# Fitting a minibinder to an Fe/B12 periplasmic-binding protein

A loop tyrosine, flanked by an arginine on one side and another close by, marks this site on the Fe/B12 periplasmic-binding domain-containing protein from unclassified Deltaproteobacteria. Every structure and binding outcome here comes from prediction, not from measurement.

Target sequence: MTNPSDTAGILKSILHIGEITNREKEAGKLVEKLQKRLNNIAEQIKHKSKPRVFFQIGLEPVITVGKGTLINETIERAGGVNVAGLDTARYPRYSAEGIMQASPEIVLFAPMIHDKEFTAVKKFWQEFKGIPAVKNNKIYPVNTDLISRASPRIVDAIEKMALIFHPDIKKSIP

Starting 80-residue minibinder: SRRRAVRRTRIALQRLLDLVADDAPDDEVDRAIDRVQRADERLVRDYGDDPEARAVTNAFEMAVLSNPRLRRLFLEYLAR

Folding the sequences together gives this model.
């Protein structure tokens, strides 16, 4: 079964650090704010249809993230459906046929530090003109700094994805 | 046991990260990737719902996302 939340584990670690540094009130306030932001997203998306999302980490071959990954959890919390979310492989390969069958409405990718990677990614996906993400030009970078550490920034990532998936929702207060 | 499996995976991951930080040759890093991936796969298979196991597998995921050399080598490993 899917672990219900690694985001929850991050919030618990903030509380633990607060305890060992004698900053329990500060940690508790931070966790309360983060939980409120998460609840706000969940409330706004609960009745919305969930777009099919493909998170690309490799191009040749096409590699994505599957069941049990932190990225899969962030996609779900943001109100999307990871097309590879039921795949038991954590990093499955997709053929061109598999991509067409999955028919993603949104493609996300995690660029390194080079702007040329965005151009190369967009150029690669143009070979898949039949999928909605390409037809509607819904190919977006996600800042790896938000998702590459067990930190409060994971909530920022969830919020940014939620705005991509559901452009009509209201941005949370900073 | 679960604790032993988590500890083995954490040790393998630390070894991999040390090799990357030390700019070890690609073939040495590749062998370390193989060790981590096999350990990660067993951990997910046998203890996928355990919080300690998930913390280690998430640490591997985060390292891959944040390190360009490691991501390239890992993707090459997966492509084989």
């Amino acid at each position: 079964m899917t672990n219900p939340s690694d985001t929850a584990g991050i919030l618990k670690s903030i509380l633990h650090i607060g305890e060992i540094t004698n900053r329990e009130k500060e940690a508790g306030k931070l966790v309360e704010k983060l939980q409120k932001r998460l609840n706000n997203i969940a409330e706004q998306i609960k009745h919305k249809s969930k777009p099919r999302v493909f998170f690309q980490i490799g191009l040749e071959p096409v590699i994505t993230v599957g069941k049990g990954t932190l990225i899969n959890e962030t996609i779900e919390r943001a109100g999307g459906v990871n097309v590879a979310g039921l795949d038991t492989a954590r990093y499955p390969r997709y053929s061109a046929e598999g991509i067409m069958q999955a028919s993603p409405e949104i493609v996300l990718f995690a660029p390194m530090i080079h702007d040329k990677e965005f151009t190369a990614v967009k150029k690669f996906w143009q070979e898949f003109k039949g999928i909605p993400a390409v037809k509607n030009n819904k190919i977006y970078p996600v800042n790896t700094d938000l998702i590459s550490r067990a930190s409060p920034r994971i909530v920022d990532a969830i919020e940014k994805m939620a705005l991509i998936f559901h452009p009509d929702i209201k941005k949370s207060i900073p | 046991s679960r604790r032993r499996a988590v500890r083995r995976t954490r040790i393998a991951l630390q070894r991999l990260l040390d090799l990357v930080a030390d700019d070890a040759p690609d073939d040495e890093v590749d062998r370390a990737i193989d060790r981590v991936q096999r350990a990660d796969e067993r951990l997910v298979r046998d203890y996928g719902d355990d919080p300690e196991a998930r913390a280690v597998t998430n640490a591997f995921e985060m390292a891959v996302l944040s390190n360009p050399r490691l991501r390239r080598l890992f993707l090459e490993y997966l492509a084989r």

The binder meets the target mainly through helices 3 and 4, while D40 and V44 on helix 2 reach the target's R90. Each step mutates the parent sequence, the best design so far, and is compared with it. Only improvements carry forward.

## Step 1: R54A+M62S+L75Y

Predicted affinity for R54A+M62S+L75Y is reduced. Binder A54 loses the salt bridge to target D6. S62 hydrogen-bonds to the target's R149 backbone but gives up methionine's contact with L70 and A150. Y75, on helix 4, leaves target I57 and bonds to the backbone of L59, E60 and P61. The new polar contacts may not repay the lost packing, but no mutation can be singled out.

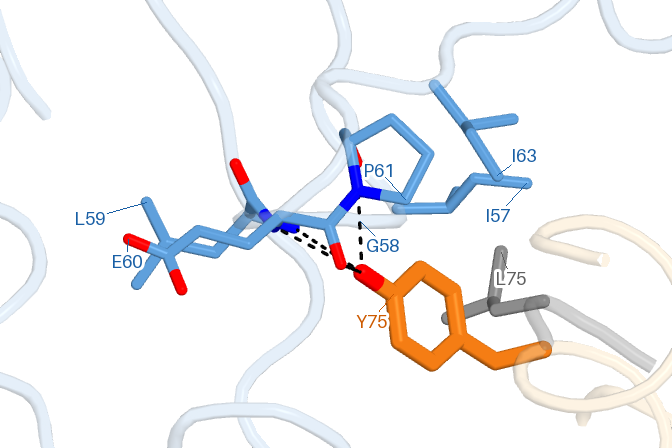
L75Y, with the old side chain in gray, the new one in orange, and target residues I57 through P61 and I63 in blue. Throughout, dashed lines are the polar contacts of just the one model drawn; the description keeps to bonds found in a majority of the models.

## Step 2: E61Q

Following E61Q, the binder is predicted to bind more weakly. In helix 3, E61 accepts hydrogen bonds from the target backbone at L70 and I71 and pairs with target R90. Glutamine still touches target T69 and I71 but makes none of those polar interactions. Since the side chains are similar in size, the charged carboxylate probably matters.

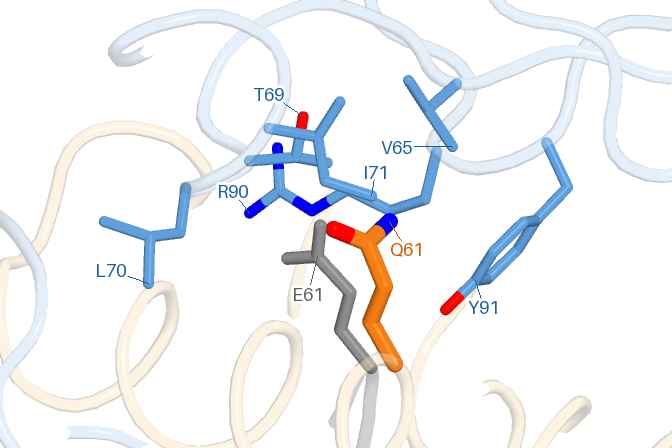
E61Q beside target T69, L70, I71 and R90.

## Step 3: F74P

With F74P, the binder is expected to bind far less strongly. Binder F74 rests against the target's tyrosine, Y91, and the variant has no reliable bound structure. Proline removes the aromatic ring and lacks the backbone NH that helix 4 needs, so either could be responsible.

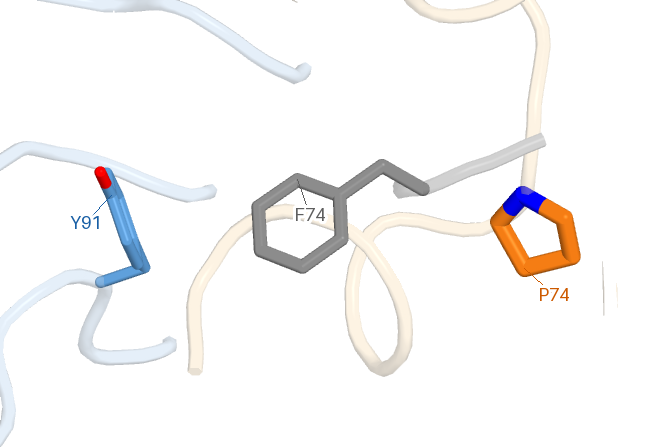
F74P near target Y91, with the variant laid onto the earlier design's pose.

## Step 4: E61L

Computed binding strength for E61L is lower than for the parent sequence. Leucine finds nonpolar contact with target V65, T69, I71 and Y91, but cannot make the backbone hydrogen bonds. Target R90 also loses its salt bridges to binder E61 and D40. Hydrophobic packing appears to be an incomplete substitute here.

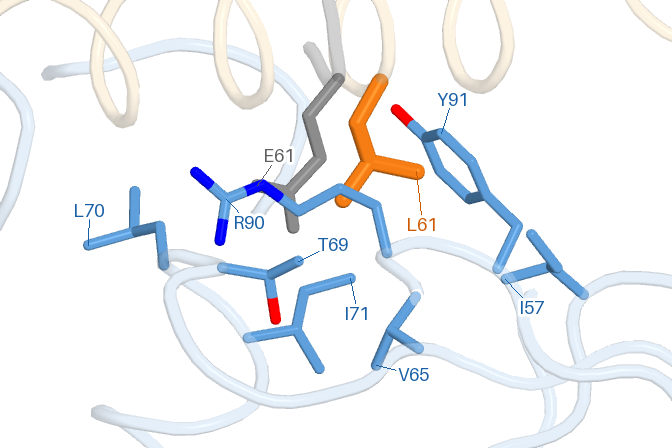
L61 replacing E61 among target V65, T69, I71 and Y91.

## Step 5: R71E

Modelled affinity for R71E is compromised. Binder R71, on helix 4, lies against target M112 and donates a hydrogen bond to the A110 backbone. Glutamate keeps the methionine contact but cannot donate that bond, a likely reason for the decline. Binder P68 also loses touch with target M112.

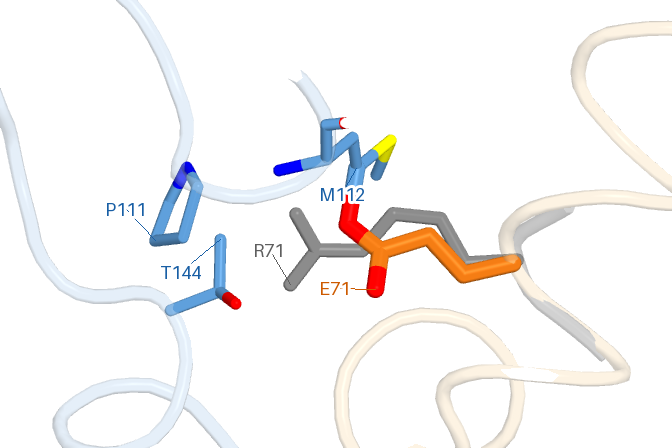
R71E near target P111, M112 and T144, with the old binder laid onto the new pose.

## Step 6: D49E+L78K+A79L

After D49E+L78K+A79L, predicted binding is much weaker, and no dependable complex emerges. Binder D49, in a loop, only grazes the target in the parent sequence. L78 sits against target I63 and Y91, and A79 against P61. A charge at 78 or extra bulk at 79 could disturb that fit, though neither is tested alone.

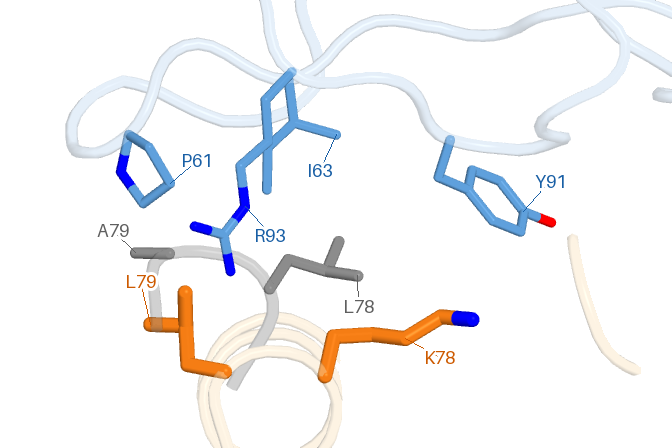
L78K and A79L beside target P61, I63, Y91 and R93.

## Step 7: D49M+R54L+E61V

If the binder carries D49M+R54L+E61V, it is expected to bind far less strongly. Its position on the target becomes uncertain. All three mutations replace charges with nonpolar groups, removing the side chains that pair with target D6 and R90 and bond to the L70 and I71 backbone. Losing E61 plausibly contributes, given steps 2 and 4.

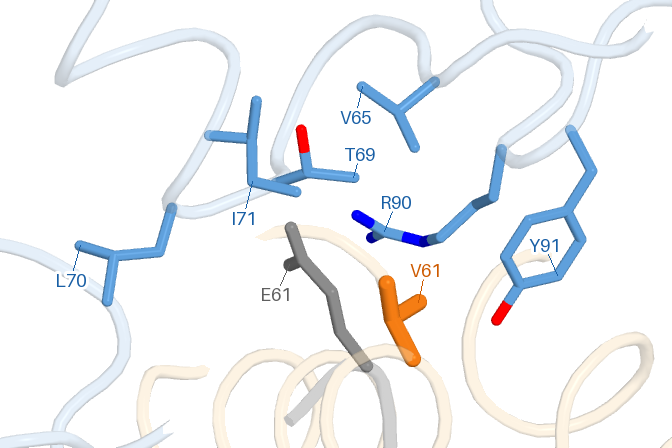
E61V with target V65, T69, L70, I71, R90 and Y91.

## Step 8: R54H+L75R+A79V

Predicted binding for R54H+L75R+A79V falls far below that of the parent sequence. The binder shifts, and H54 touches target G68 instead of pairing with D6. R75 abandons the target's I57, G58 and I63 for a hydrogen bond to the M112 backbone. V79 keeps contact with target P61 but loses the backbone bond to R93. Arginine seems ill suited to the nonpolar patch, although the effects cannot be separated.

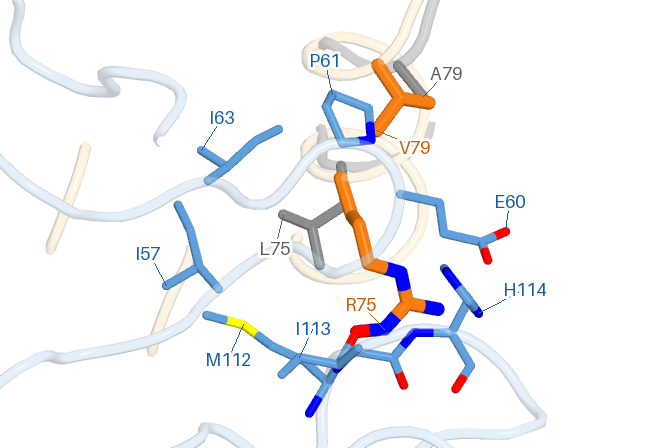
L75R and A79V near target I57, P61, I63 and M112, with the old binder laid onto the new pose.

## Step 9: E61S

Computed affinity for E61S is severely compromised, with no trustworthy placement of the binder. Serine can form hydrogen bonds, but it is uncharged and probably too short to reach the target backbone at L70 and I71. It also fills less space than glutamine or leucine, which may explain the larger loss.

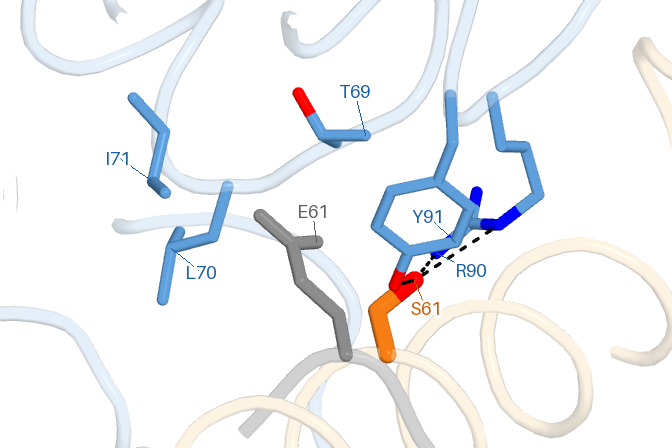
E61S facing target T69, L70, I71, R90 and Y91.

## Step 10: R54Y+E61D+A79D

Following R54Y+E61D+A79D, the binder is predicted to bind much more weakly. No clear binding mode remains. Binder D61 keeps the charge but is one methylene shorter, D79 brings a charge to the position beside target P61, and Y54 cannot form a salt bridge. Lost reach at 61 is only one possible cause.

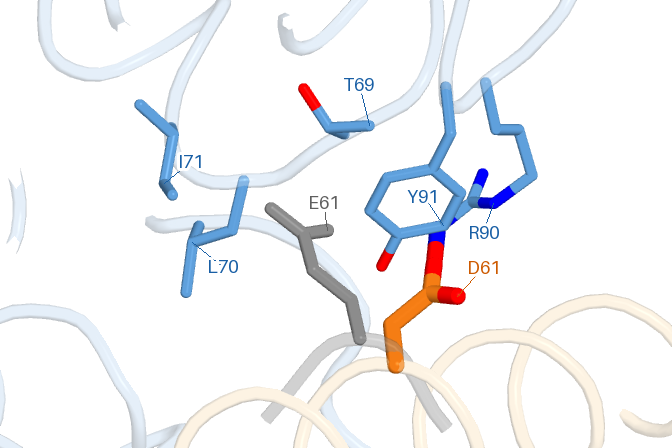
E61D alongside target T69, L70, I71 and R90.

## Step 11: F74V+L75I+L78A

With F74V+L75I+L78A, expected binding is far weaker, and the bound arrangement is unresolved. In the parent sequence, these helix 4 positions cover target Y91, I57, G58 and I63. The replacements are all nonpolar, but V74 and A78 are smaller, and V74 and I75 branch close to the backbone. This face seems to need size and shape as well as hydrophobicity.

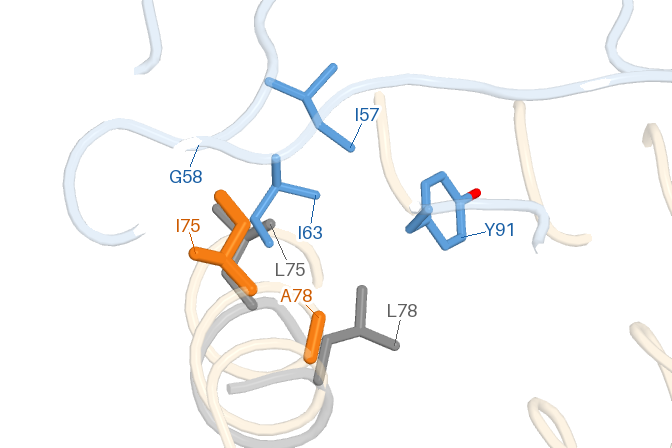
L75I and L78A by target I57, G58, I63 and Y91.

## Step 12: A55V

Modelled binding strength for A55V is higher than for the parent sequence. Alanine at this helix 3 position makes no consistent contact, whereas valine reaches S13 and H16 on a target helix. Binder P51 also meets target K12, and R54 forms a salt bridge with target E73. The added methyl groups probably fill spare room at the interface edge. A55V joins the parent sequence.

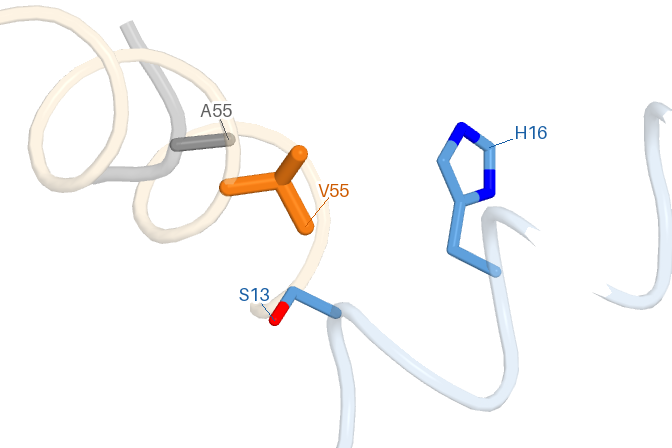
A55V next to target S13 and H16.

## Step 13: L75V

Predicted affinity for L75V is reduced. Binder L75 spans target I57, G58 and I63, while the shorter valine reaches only G58. Because both side chains are nonpolar, leucine's length is the likely advantage.

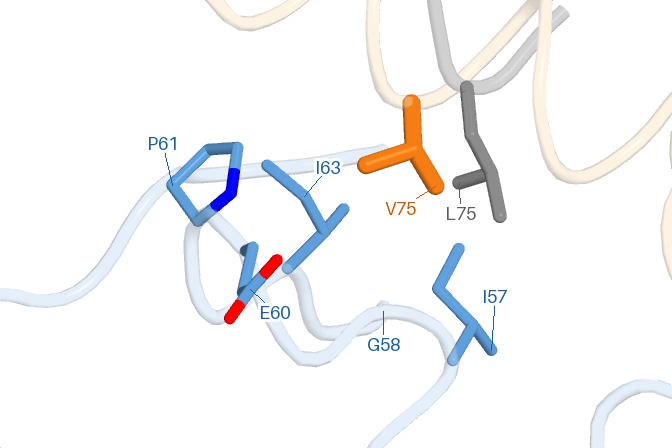
L75V across from target I57, G58 and I63.

## Step 14: E61Y

Following E61Y, computed binding is much weaker, and the binder cannot be placed with confidence. In the current parent sequence, E61 still bonds to the target backbone at L70 and I71, though it no longer pairs with R90. Tyrosine lacks the carboxylate and may be too bulky for this space.

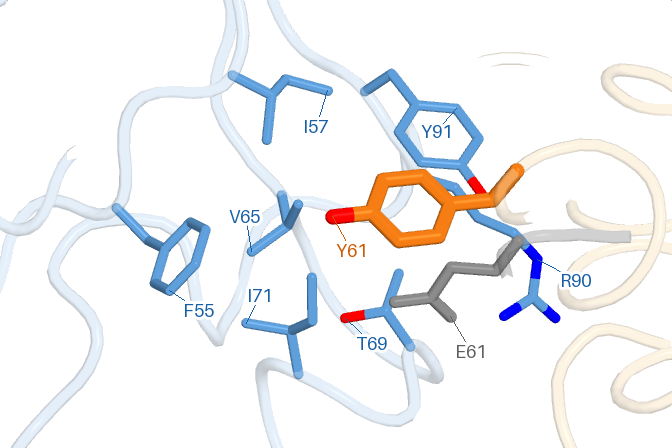
E61Y amid target V65, T69, I71, R90 and Y91.

## Step 15: Q37H+V64I+N67A

If the binder carries Q37H+V64I+N67A, it is expected to bind more strongly. Binder I64, on helix 3, leans against target Y91, where valine has no lasting contact. H37 on helix 2 and A67 in a loop only brush target Y91 and M112 respectively, as their predecessors do. Isoleucine's extra carbon is a plausible contributor, but its effect is not isolated. All three mutations enter the parent sequence.

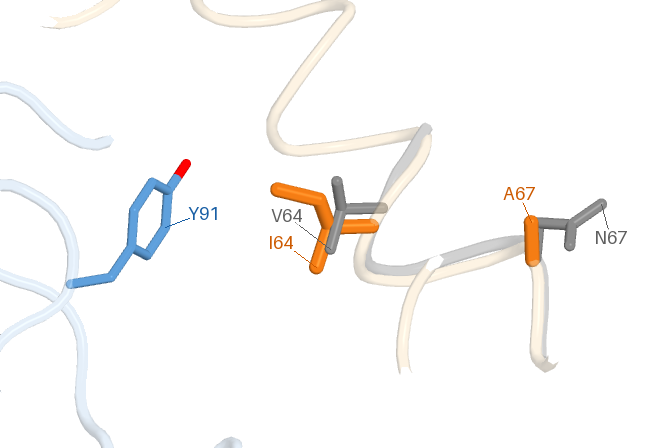
V64I and N67A, drawn with target Y91.

## Step 16: T57M

Predicted binding strength for T57M is far lower than for the parent sequence. Binder T57, on helix 3, makes only glancing contact with target R90. M57 lies against that arginine and gains a backbone hydrogen bond to it, while binder R54 loses its salt bridge to target E73. These contacts do not readily explain so large a drop.

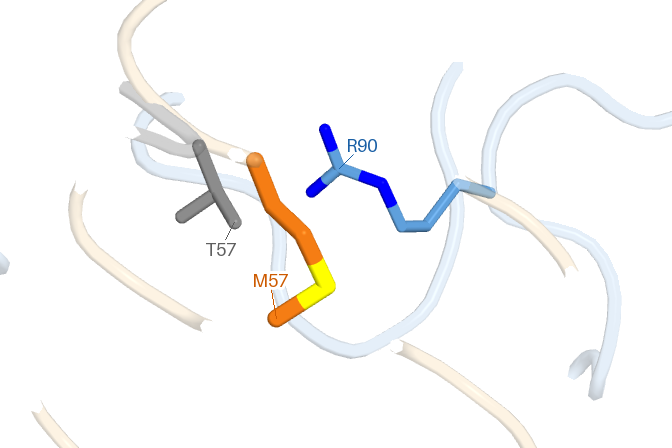
T57M beside target R90.

## Step 17: T57M+N58D+L75V

Modelled affinity for T57M+N58D+L75V is compromised. Binder M57 again makes a backbone bond to target R90, and V75 again misses target I57. D58 keeps contact with target L70 and adds a salt bridge to R149, but binder R54 now lies near that like-charged arginine. Binder M62 also trades target S148 and R149 for I147. The decline is smaller than with T57M alone, so D58 may compensate in part, though it is never tested by itself.

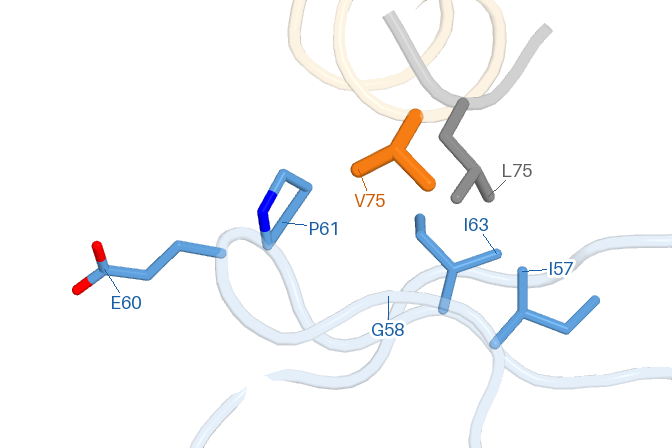
L75V with target I57, G58, E60, P61 and I63.

## What this target favors

The best design is the step 15 sequence, carrying Q37H+A55V+V64I+N67A. It is predicted to bind far more strongly than the starting design, with a confidently modelled interface.

Final sequence: SRRRAVRRTRIALQRLLDLVADDAPDDEVDRAIDRVHRADERLVRDYGDDPEARVVTNAFEMAILSAPRLRRLFLEYLAR

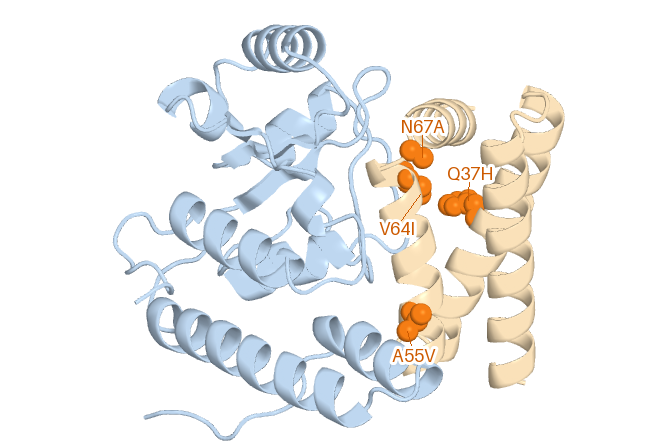
The whole final complex, with the target pale blue, the binder pale orange, and side chains that differ from the start as orange spheres.

The predictions favor glutamate at binder position 61, bonded to the target backbone at L70 and I71. Glutamine, leucine, serine and tyrosine each do worse there. They also favor arginine at 71, donating hydrogen bonds to the target backbone beside M112.

On helix 4, the preferred face is large and nonpolar: F74 against target Y91, L75 across I57, G58 and I63, and L78 against I63 and Y91. The evidence is clearest for L75, and that for L78 and the small A79 comes only from combined mutations. The best design also keeps M62 over target L70 and S148 through A150, and the salt bridges from D40 to target R90 and R54 to target E73.

Predicted gains accompany modest nonpolar growth into unused space: V55 against target S13 and H16 and, less certainly, I64 against Y91. The predictions argue against replacing E61, reversing the charge at 71, shortening L75, putting proline at 74, or placing methionine at 57, even though it adds contact.